What a nanobody needs to hold an AraC family regulator

The target is an AraC family transcriptional regulator from Burkholderiales, and the binder is a nanobody.

Target sequence: MRRPQQGATMSTTSLPTFLEFEAESLAAGFDEVLERPWAPGTVLDTHRHPFAASALVVQGTMWLRCGDVVRELRPGDRFALAPDEPHDERYGDEGATYWVARKNPR

Starting nanobody, numbered straight along the chain: QVQLVESGGGLVQSGDSLRLSCTASGRTFDIVKMGWYRQAPGKRRELVADIINGVLPNYADSVKGRFTISRDNTKDTVYLQMNSLKPEDTAVYYCNALDLITDRDYWGKGTQVTVSS

Backbone model:
């Protein structure tokens, strides 16, 4: 929960619940929200989606590459992908799970 | 659209083996993951095993060492070899496939596996 003039953290913030993430995402104009688990050691070669994505990692560790930039993502970290943005992903020894809000093209 | 058709279920005795198969048809080019889930009466659907090309298969702890998943990409088919079956393996087994590009899951209608003591 954010206070007026948030932006800061009060928080040594715990993760939201899925329902909170879903409600926030739908209010922000996303069309659908889902949980996506990936098994340990998963590698997804470069690909792209027709939808925009806004995601929150909730378990495990993953690496996301967009262009030349690789980000290591852990629980609490967020990432976003524009429609048709090329990216690839790798998943750690315990896999990872993220919650993702998607906005489908018209 | 992707359609999944399972086969191979049935009634067997404890200790027996069964082999399930699931064939995907339709727009299958972007299917990255295929797998099996199961649901026993009164329980939630749970992952049994899944497989992505080039990655070691992933198994639920309850089936490790007894079940083996394999995939034949020339037939768009995934198999589940189930050995040393136990009554607690009784469930409806569902094939699942994930399209990487659309990030959409597809499900089969399920096939019943019943293991009597």

Every structure and every verdict here is computed, from a model that scores predicted interfaces, and none has been measured.

Is V32F likely to be harmful to binding? Val32 sits in CDR1 of the binder, where it lightly touches the target's Trp38 and Leu44. Yes, the change is predicted to be harmful, by a plain margin, so the starting design stays as the template, the design each candidate is built on. Phe32 finds no lasting contact with the target, and the whole pose shifts. Elsewhere, the binder's Leu100 loses its backbone hydrogen bond to the target's His49. The larger aromatic ring probably doesn't fit the space that Val32 fills.

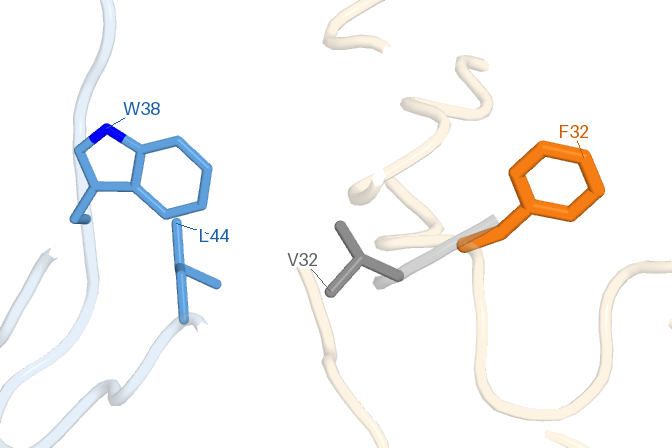
V32F in close-up, with the old side chain in gray, the new one in orange, and the target's Trp38 and Leu44 in blue. Here and below, any dashes link polar atoms that lie close in one sampled model; the discussion ignores those that don't recur across predictions.

Does V55H weaken or strengthen binding to the target? In the template, Val55 of CDR2 rests against the target's Thr42. The model expects the change to strengthen binding, plainly, and V55H is carried forward in the new template. His55 keeps the contact with Thr42, adds one with Val43, and its side chain hydrogen-bonds to the backbone of Val43. A likely reason is polarity: histidine can form a hydrogen bond here that valine's side chain cannot.

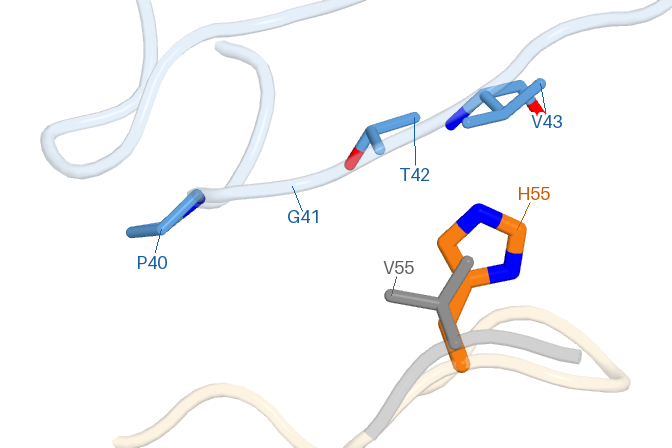
V55H in close-up, with the target's Pro40, Gly41, Thr42 and Val43.

If P57T went into the binder, would the complex with the target be more or less stable? Pro57 is also in CDR2, but it has no steady contact with the target. The complex is predicted to be more stable, again by a plain margin, and P57T joins the template. Thr57 doesn't hold on to the target either, so the contacts don't explain the gain. Any benefit may come from within the binder's own loop, but that is a guess.

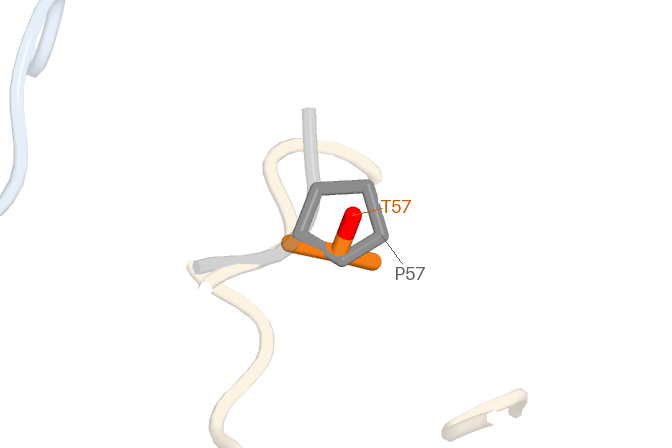
P57T in close-up, with no target residue near enough to be drawn.

Is I101M likely to be harmful to binding? Ile101, in CDR3, gives a backbone hydrogen bond to the target's His49. Yes, the model predicts a large loss, and the template is unchanged. Met101 keeps that hydrogen bond, yet the binder's Asn58 loses its contact with the target's Ala39. Methionine is as greasy as isoleucine but longer and more flexible, so shape may matter here, though the contacts account for only part of so large a drop.

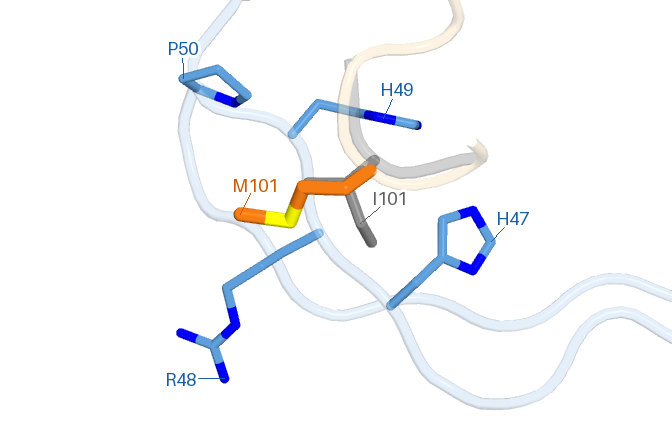
I101M in close-up, with the target's His47, Arg48, His49 and Pro50.

Does I52V + D103T weaken or strengthen binding to the target? Ile52 of CDR2 rests against the target's Thr42. Asp103 of CDR3 does much more: it forms salt bridges with the target's Arg36 and Arg102, hydrogen-bonds to both through its backbone, and lies against Phe51. Together the changes are predicted to weaken binding severely, and the template stays. Val52 now meets Trp38 instead, while Thr103 touches His49 and Phe51 but has lost both arginines. Threonine carries no charge, which probably matters next to two arginines, but the pair can't be untangled.

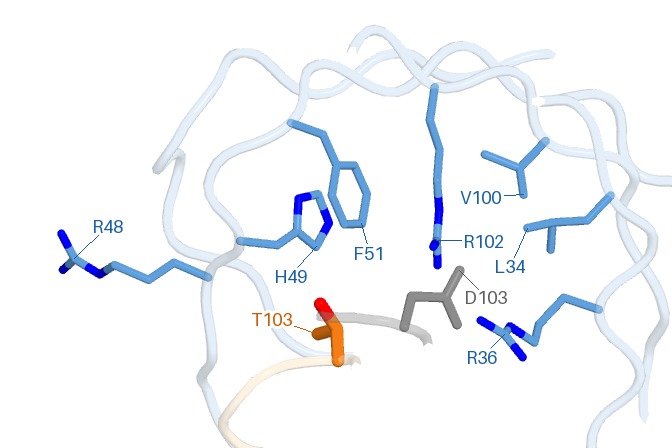
D103T in close-up, with the target's Leu34, Arg36, Arg48, His49, Phe51, Val100 and Arg102.

If I101N went into the binder, would the complex with the target be more or less stable? Ile101 still offers its backbone hydrogen bond to the target's His49. The complex is predicted to be far less stable, so the template is kept. Asn101 only grazes His47 and Arg48, the pose shifts, and the binder's Leu100 loses its own backbone hydrogen bond to His49. Swapping a greasy side chain for a polar one seems to suit this spot poorly.

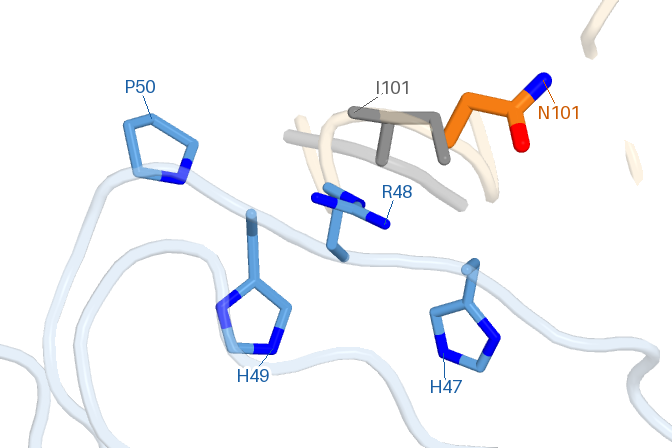
I101N in close-up, with the target's His47, Arg48, His49 and Pro50.

Is L98R likely to be harmful to binding? Leu98, in CDR3, lies against the target's Arg36 and Trp38. Yes, and the predicted harm is large; the template stands. The model can't settle on a reliable position for the altered binder, so there are no new contacts to read. One likely problem is charge, since the change places a positive side chain where its neighbor on the target, Arg36, is positive too.

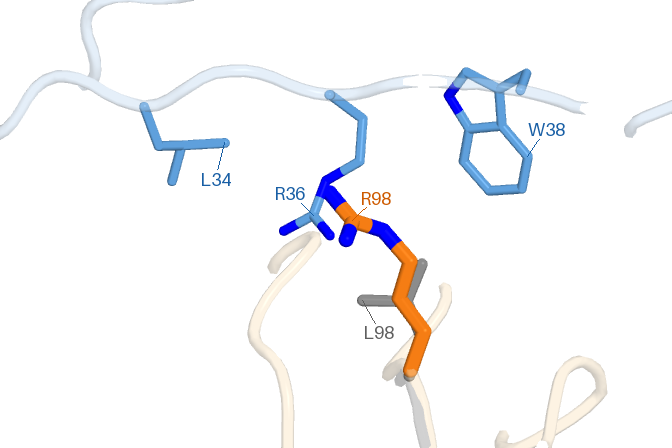
L98R in close-up, laid onto the earlier design's pose, with the target's Leu34, Arg36 and Trp38.

Does L98W weaken or strengthen binding to the target? The same leucine is replaced, with the same contacts to the target's Arg36 and Trp38 at stake, but this time the newcomer is uncharged and aromatic. It is expected to weaken binding greatly, and the template doesn't change. Once more the model offers no trustworthy placement. Charge can't be the cause here, so size is the likelier one: tryptophan is much bulkier than leucine.

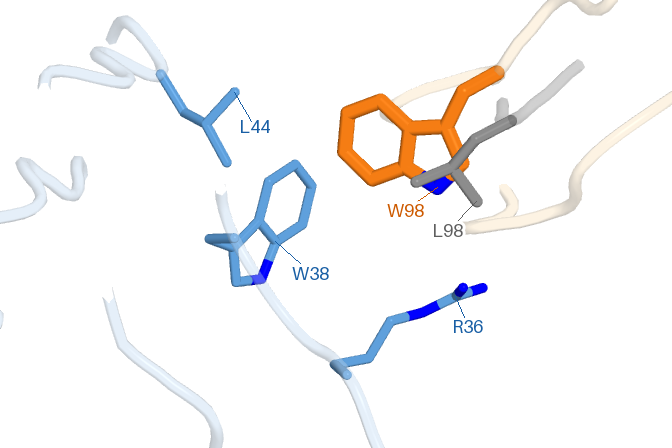
L98W in close-up, with the target's Arg36, Trp38 and Leu44.

If V32I + D103M went into the binder, would the complex with the target be more or less stable? Val32 now rests against the target's Trp38, and Asp103 holds Arg36 and Arg102 as before. The complex is predicted to be far less stable, and the template remains. Ile32 merely brushes Leu44. Met103 gains contacts with Trp38 and His49, and keeps Phe51 and a backbone hydrogen bond to Arg102, but both salt bridges are gone and the pose shifts. The lost negative charge is a plausible cause, though either change could contribute.

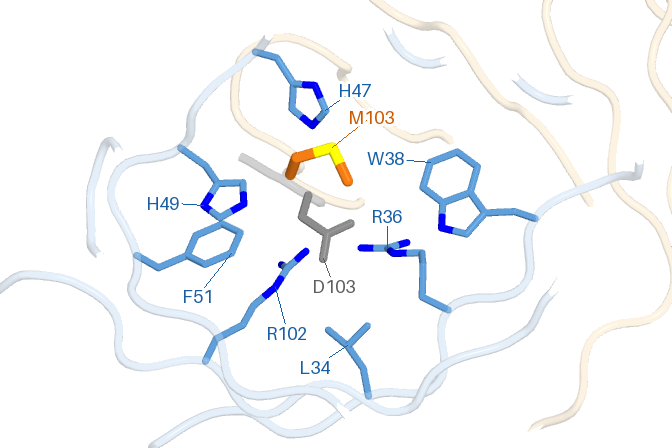
D103M in close-up, with the target's Leu34, Arg36, Trp38, His47, His49, Phe51 and Arg102.

Is L100N likely to be harmful to binding? Leu100 of CDR3 nestles against the target's Leu44 and His47, and its backbone hydrogen-bonds to His49. Yes, the predicted harm is large, and the template is retained. The model no longer places the binder with any confidence. Asparagine is polar, so it probably makes a poor partner for the greasy side chain of Leu44.

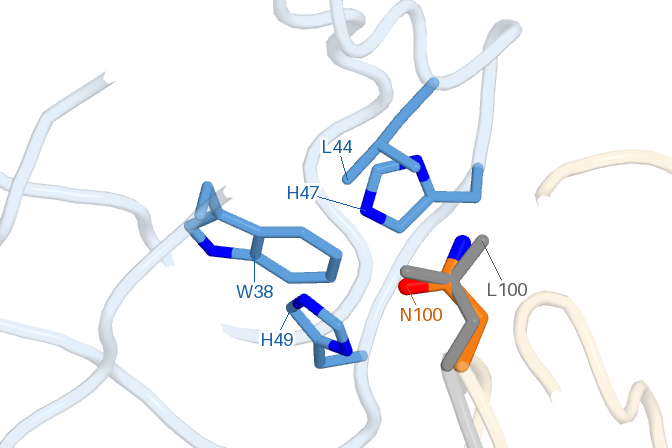
L100N in close-up, with the target's Trp38, Leu44, His47 and His49.

Does I101G weaken or strengthen binding to the target? What Ile101 supplies is a backbone hydrogen bond to the target's His49, and glycine has a backbone too. Even so, binding is predicted to weaken greatly, and the template holds. No dependable pose emerges. Glycine removes the side chain altogether and makes the chain more flexible, so the loop may no longer hold the shape that presents that backbone.

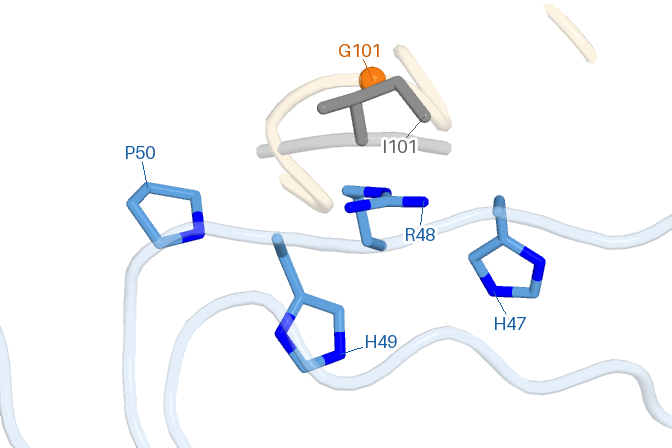
I101G in close-up, with the target's His47, Arg48, His49 and Pro50.

If L56Y + L100I went into the binder, would the complex with the target be more or less stable? Leu56 of CDR2 sits against the target's Thr42, while Leu100 covers Leu44 and His47 and hydrogen-bonds to His49 through its backbone. The model expects a far less stable complex, so neither change is kept. Tyr56 actually reaches more of the target, touching Gly41, Thr42 and Val43. Ile100 keeps His47 and the hydrogen bond but loses Leu44. That loss may count, but the contacts don't show which change does the damage.

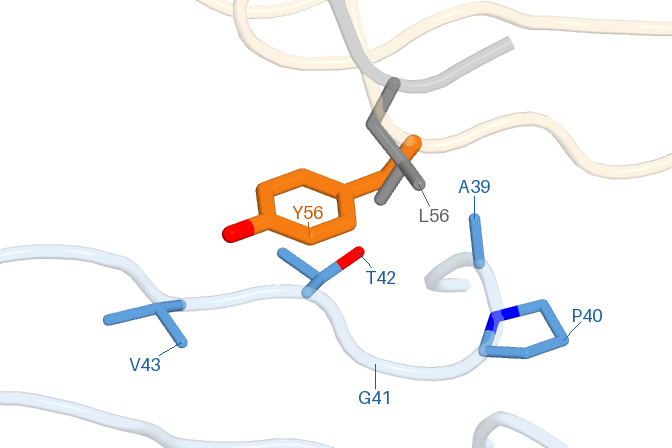
L56Y in close-up, with the target's Ala39, Pro40, Gly41, Thr42 and Val43.

Is I101T likely to be harmful to binding? Ile101 and its backbone hydrogen bond to the target's His49 are tested again, now with a side chain that is branched like isoleucine but smaller and more polar. Yes, harm is predicted, plain rather than large, and the template stays put. Thr101 keeps the hydrogen bond, while the binder's Asn58 again loses the target's Ala39. The shared branching might explain why threonine costs less than methionine, asparagine or glycine.

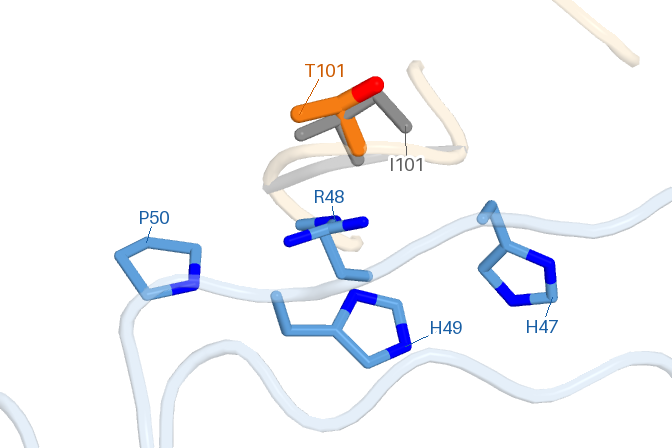
I101T in close-up, with the target's His47, Arg48, His49 and Pro50.

Does L98Q + D103W weaken or strengthen binding to the target? Leu98 covers the target's Arg36 and Trp38, and Asp103 pairs with Arg36 and Arg102 while touching Phe51. The two changes together are predicted to weaken binding greatly, and the template is untouched. The model finds no convincing pose. The candidate gives up a greasy side chain and a negative charge at once, and either loss could be responsible.

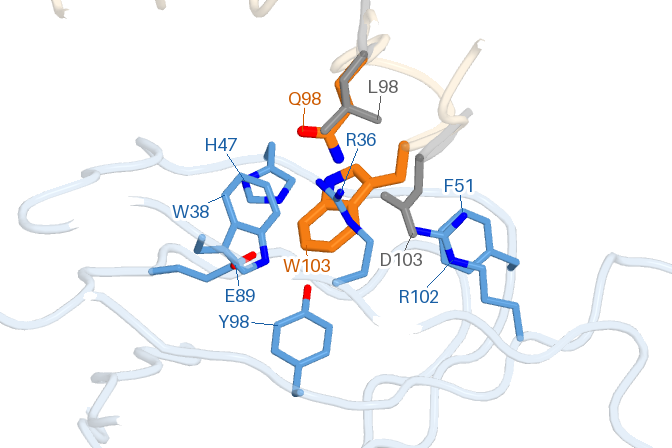
D103W and L98Q in close-up, with the target's Arg36, Trp38, His47, Phe51, Glu89, Tyr98 and Arg102.

If L56A went into the binder, would the complex with the target be more or less stable? Leu56 rests against the target's Thr42. Far less stable, the model predicts, and the leucine stays in the template. Ala56 just skims Ala39, Pro40 and Thr42. Alanine is greasy too but much smaller, so it probably leaves a gap that leucine fills. New contacts from the binder's Lys33 and Ile52 don't make up for it.

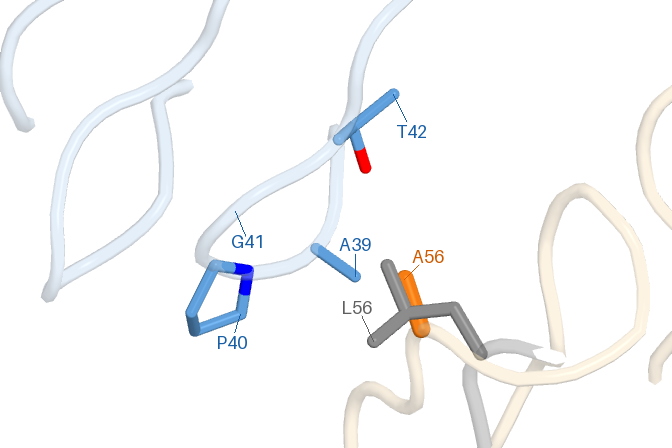
L56A in close-up, with the target's Ala39, Pro40, Gly41 and Thr42.

Is D103E likely to be harmful to binding? This change keeps the negative charge of Asp103, whose salt bridges and backbone hydrogen bonds tie it to the target's Arg36 and Arg102. Yes, the predicted harm is large, and the template keeps its aspartate. Glu103 retains the backbone hydrogen bonds and touches His49 and Phe51, but neither salt bridge survives. With the charge unchanged, the extra length of glutamate is the likely culprit.

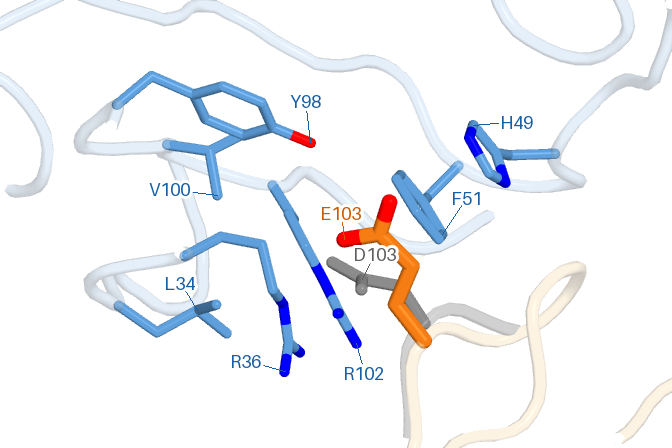
D103E in close-up, with the target's Leu34, Arg36, His49, Phe51, Tyr98, Val100 and Arg102.

Does F29S + K33R weaken or strengthen binding to the target? Both residues are in CDR1. Phe29 has no steady contact with the target, and Lys33 sits near Arg36, a positive charge beside another. Binding is predicted to strengthen, by a plain margin, and both changes enter the template. Ser29 still touches nothing on the target. Arg33 remains close to Arg36, but its side chain hydrogen-bonds to the backbone of Pro37 and lies against Trp38. Those contacts may offset the like charges, though the share owed to each change is unknown.

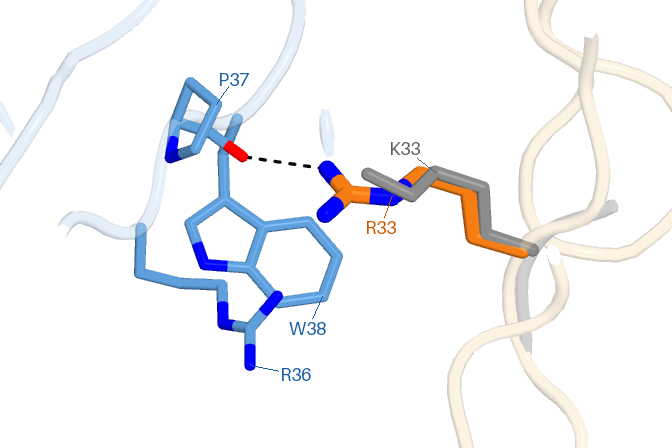
K33R in close-up, with the target's Arg36, Pro37 and Trp38.

That last template is the best design overall. It carries F29S + K33R + V55H + P57T and is predicted to bind far better than the starting nanobody.

Final nanobody: QVQLVESGGGLVQSGDSLRLSCTASGRTSDIVRMGWYRQAPGKRRELVADIINGHLTNYADSVKGRFTISRDNTKDTVYLQMNSLKPEDTAVYYCNALDLITDRDYWGKGTQVTVSS

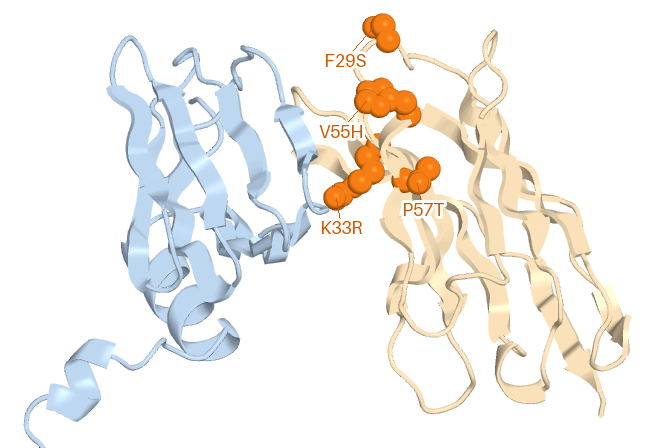
The whole final complex, with the target in pale blue, the binder in pale orange, and the side chains that differ from the start as orange spheres.

What does this target want from a binder? The predictions favor a negative charge of the right length facing the target's Arg36 and Arg102. Aspartate at 103 fills that role, and glutamate alone is enough to lose it. Threonine, methionine and tryptophan also fared badly there, but always alongside a second change.

Around that charge, the predictions favor greasy side chains of moderate size. Leucine suits position 98, against Arg36 and Trp38, where arginine and tryptophan each failed alone. Leucine also suits position 100, against Leu44 and His47, where asparagine failed, and position 56, near Thr42, where alanine is too small. Isoleucine is the best of five residues tried at 101, even though its listed contact comes from its backbone. Valine at 32 is favored over phenylalanine.

At the edges, polar side chains that reach the target's backbone look useful. His55 did so at Val43 when it was introduced, although the final model no longer shows it in steady contact, and Arg33 does so at Pro37. The gains from P57T and F29S + K33R are less well explained, so they are weaker guides. The things to avoid are extra bulk or positive charge at 98, polar replacements at 100 and 101, and anything that costs Asp103 its salt bridges. More contacts alone are no guarantee, as L56Y + L100I shows.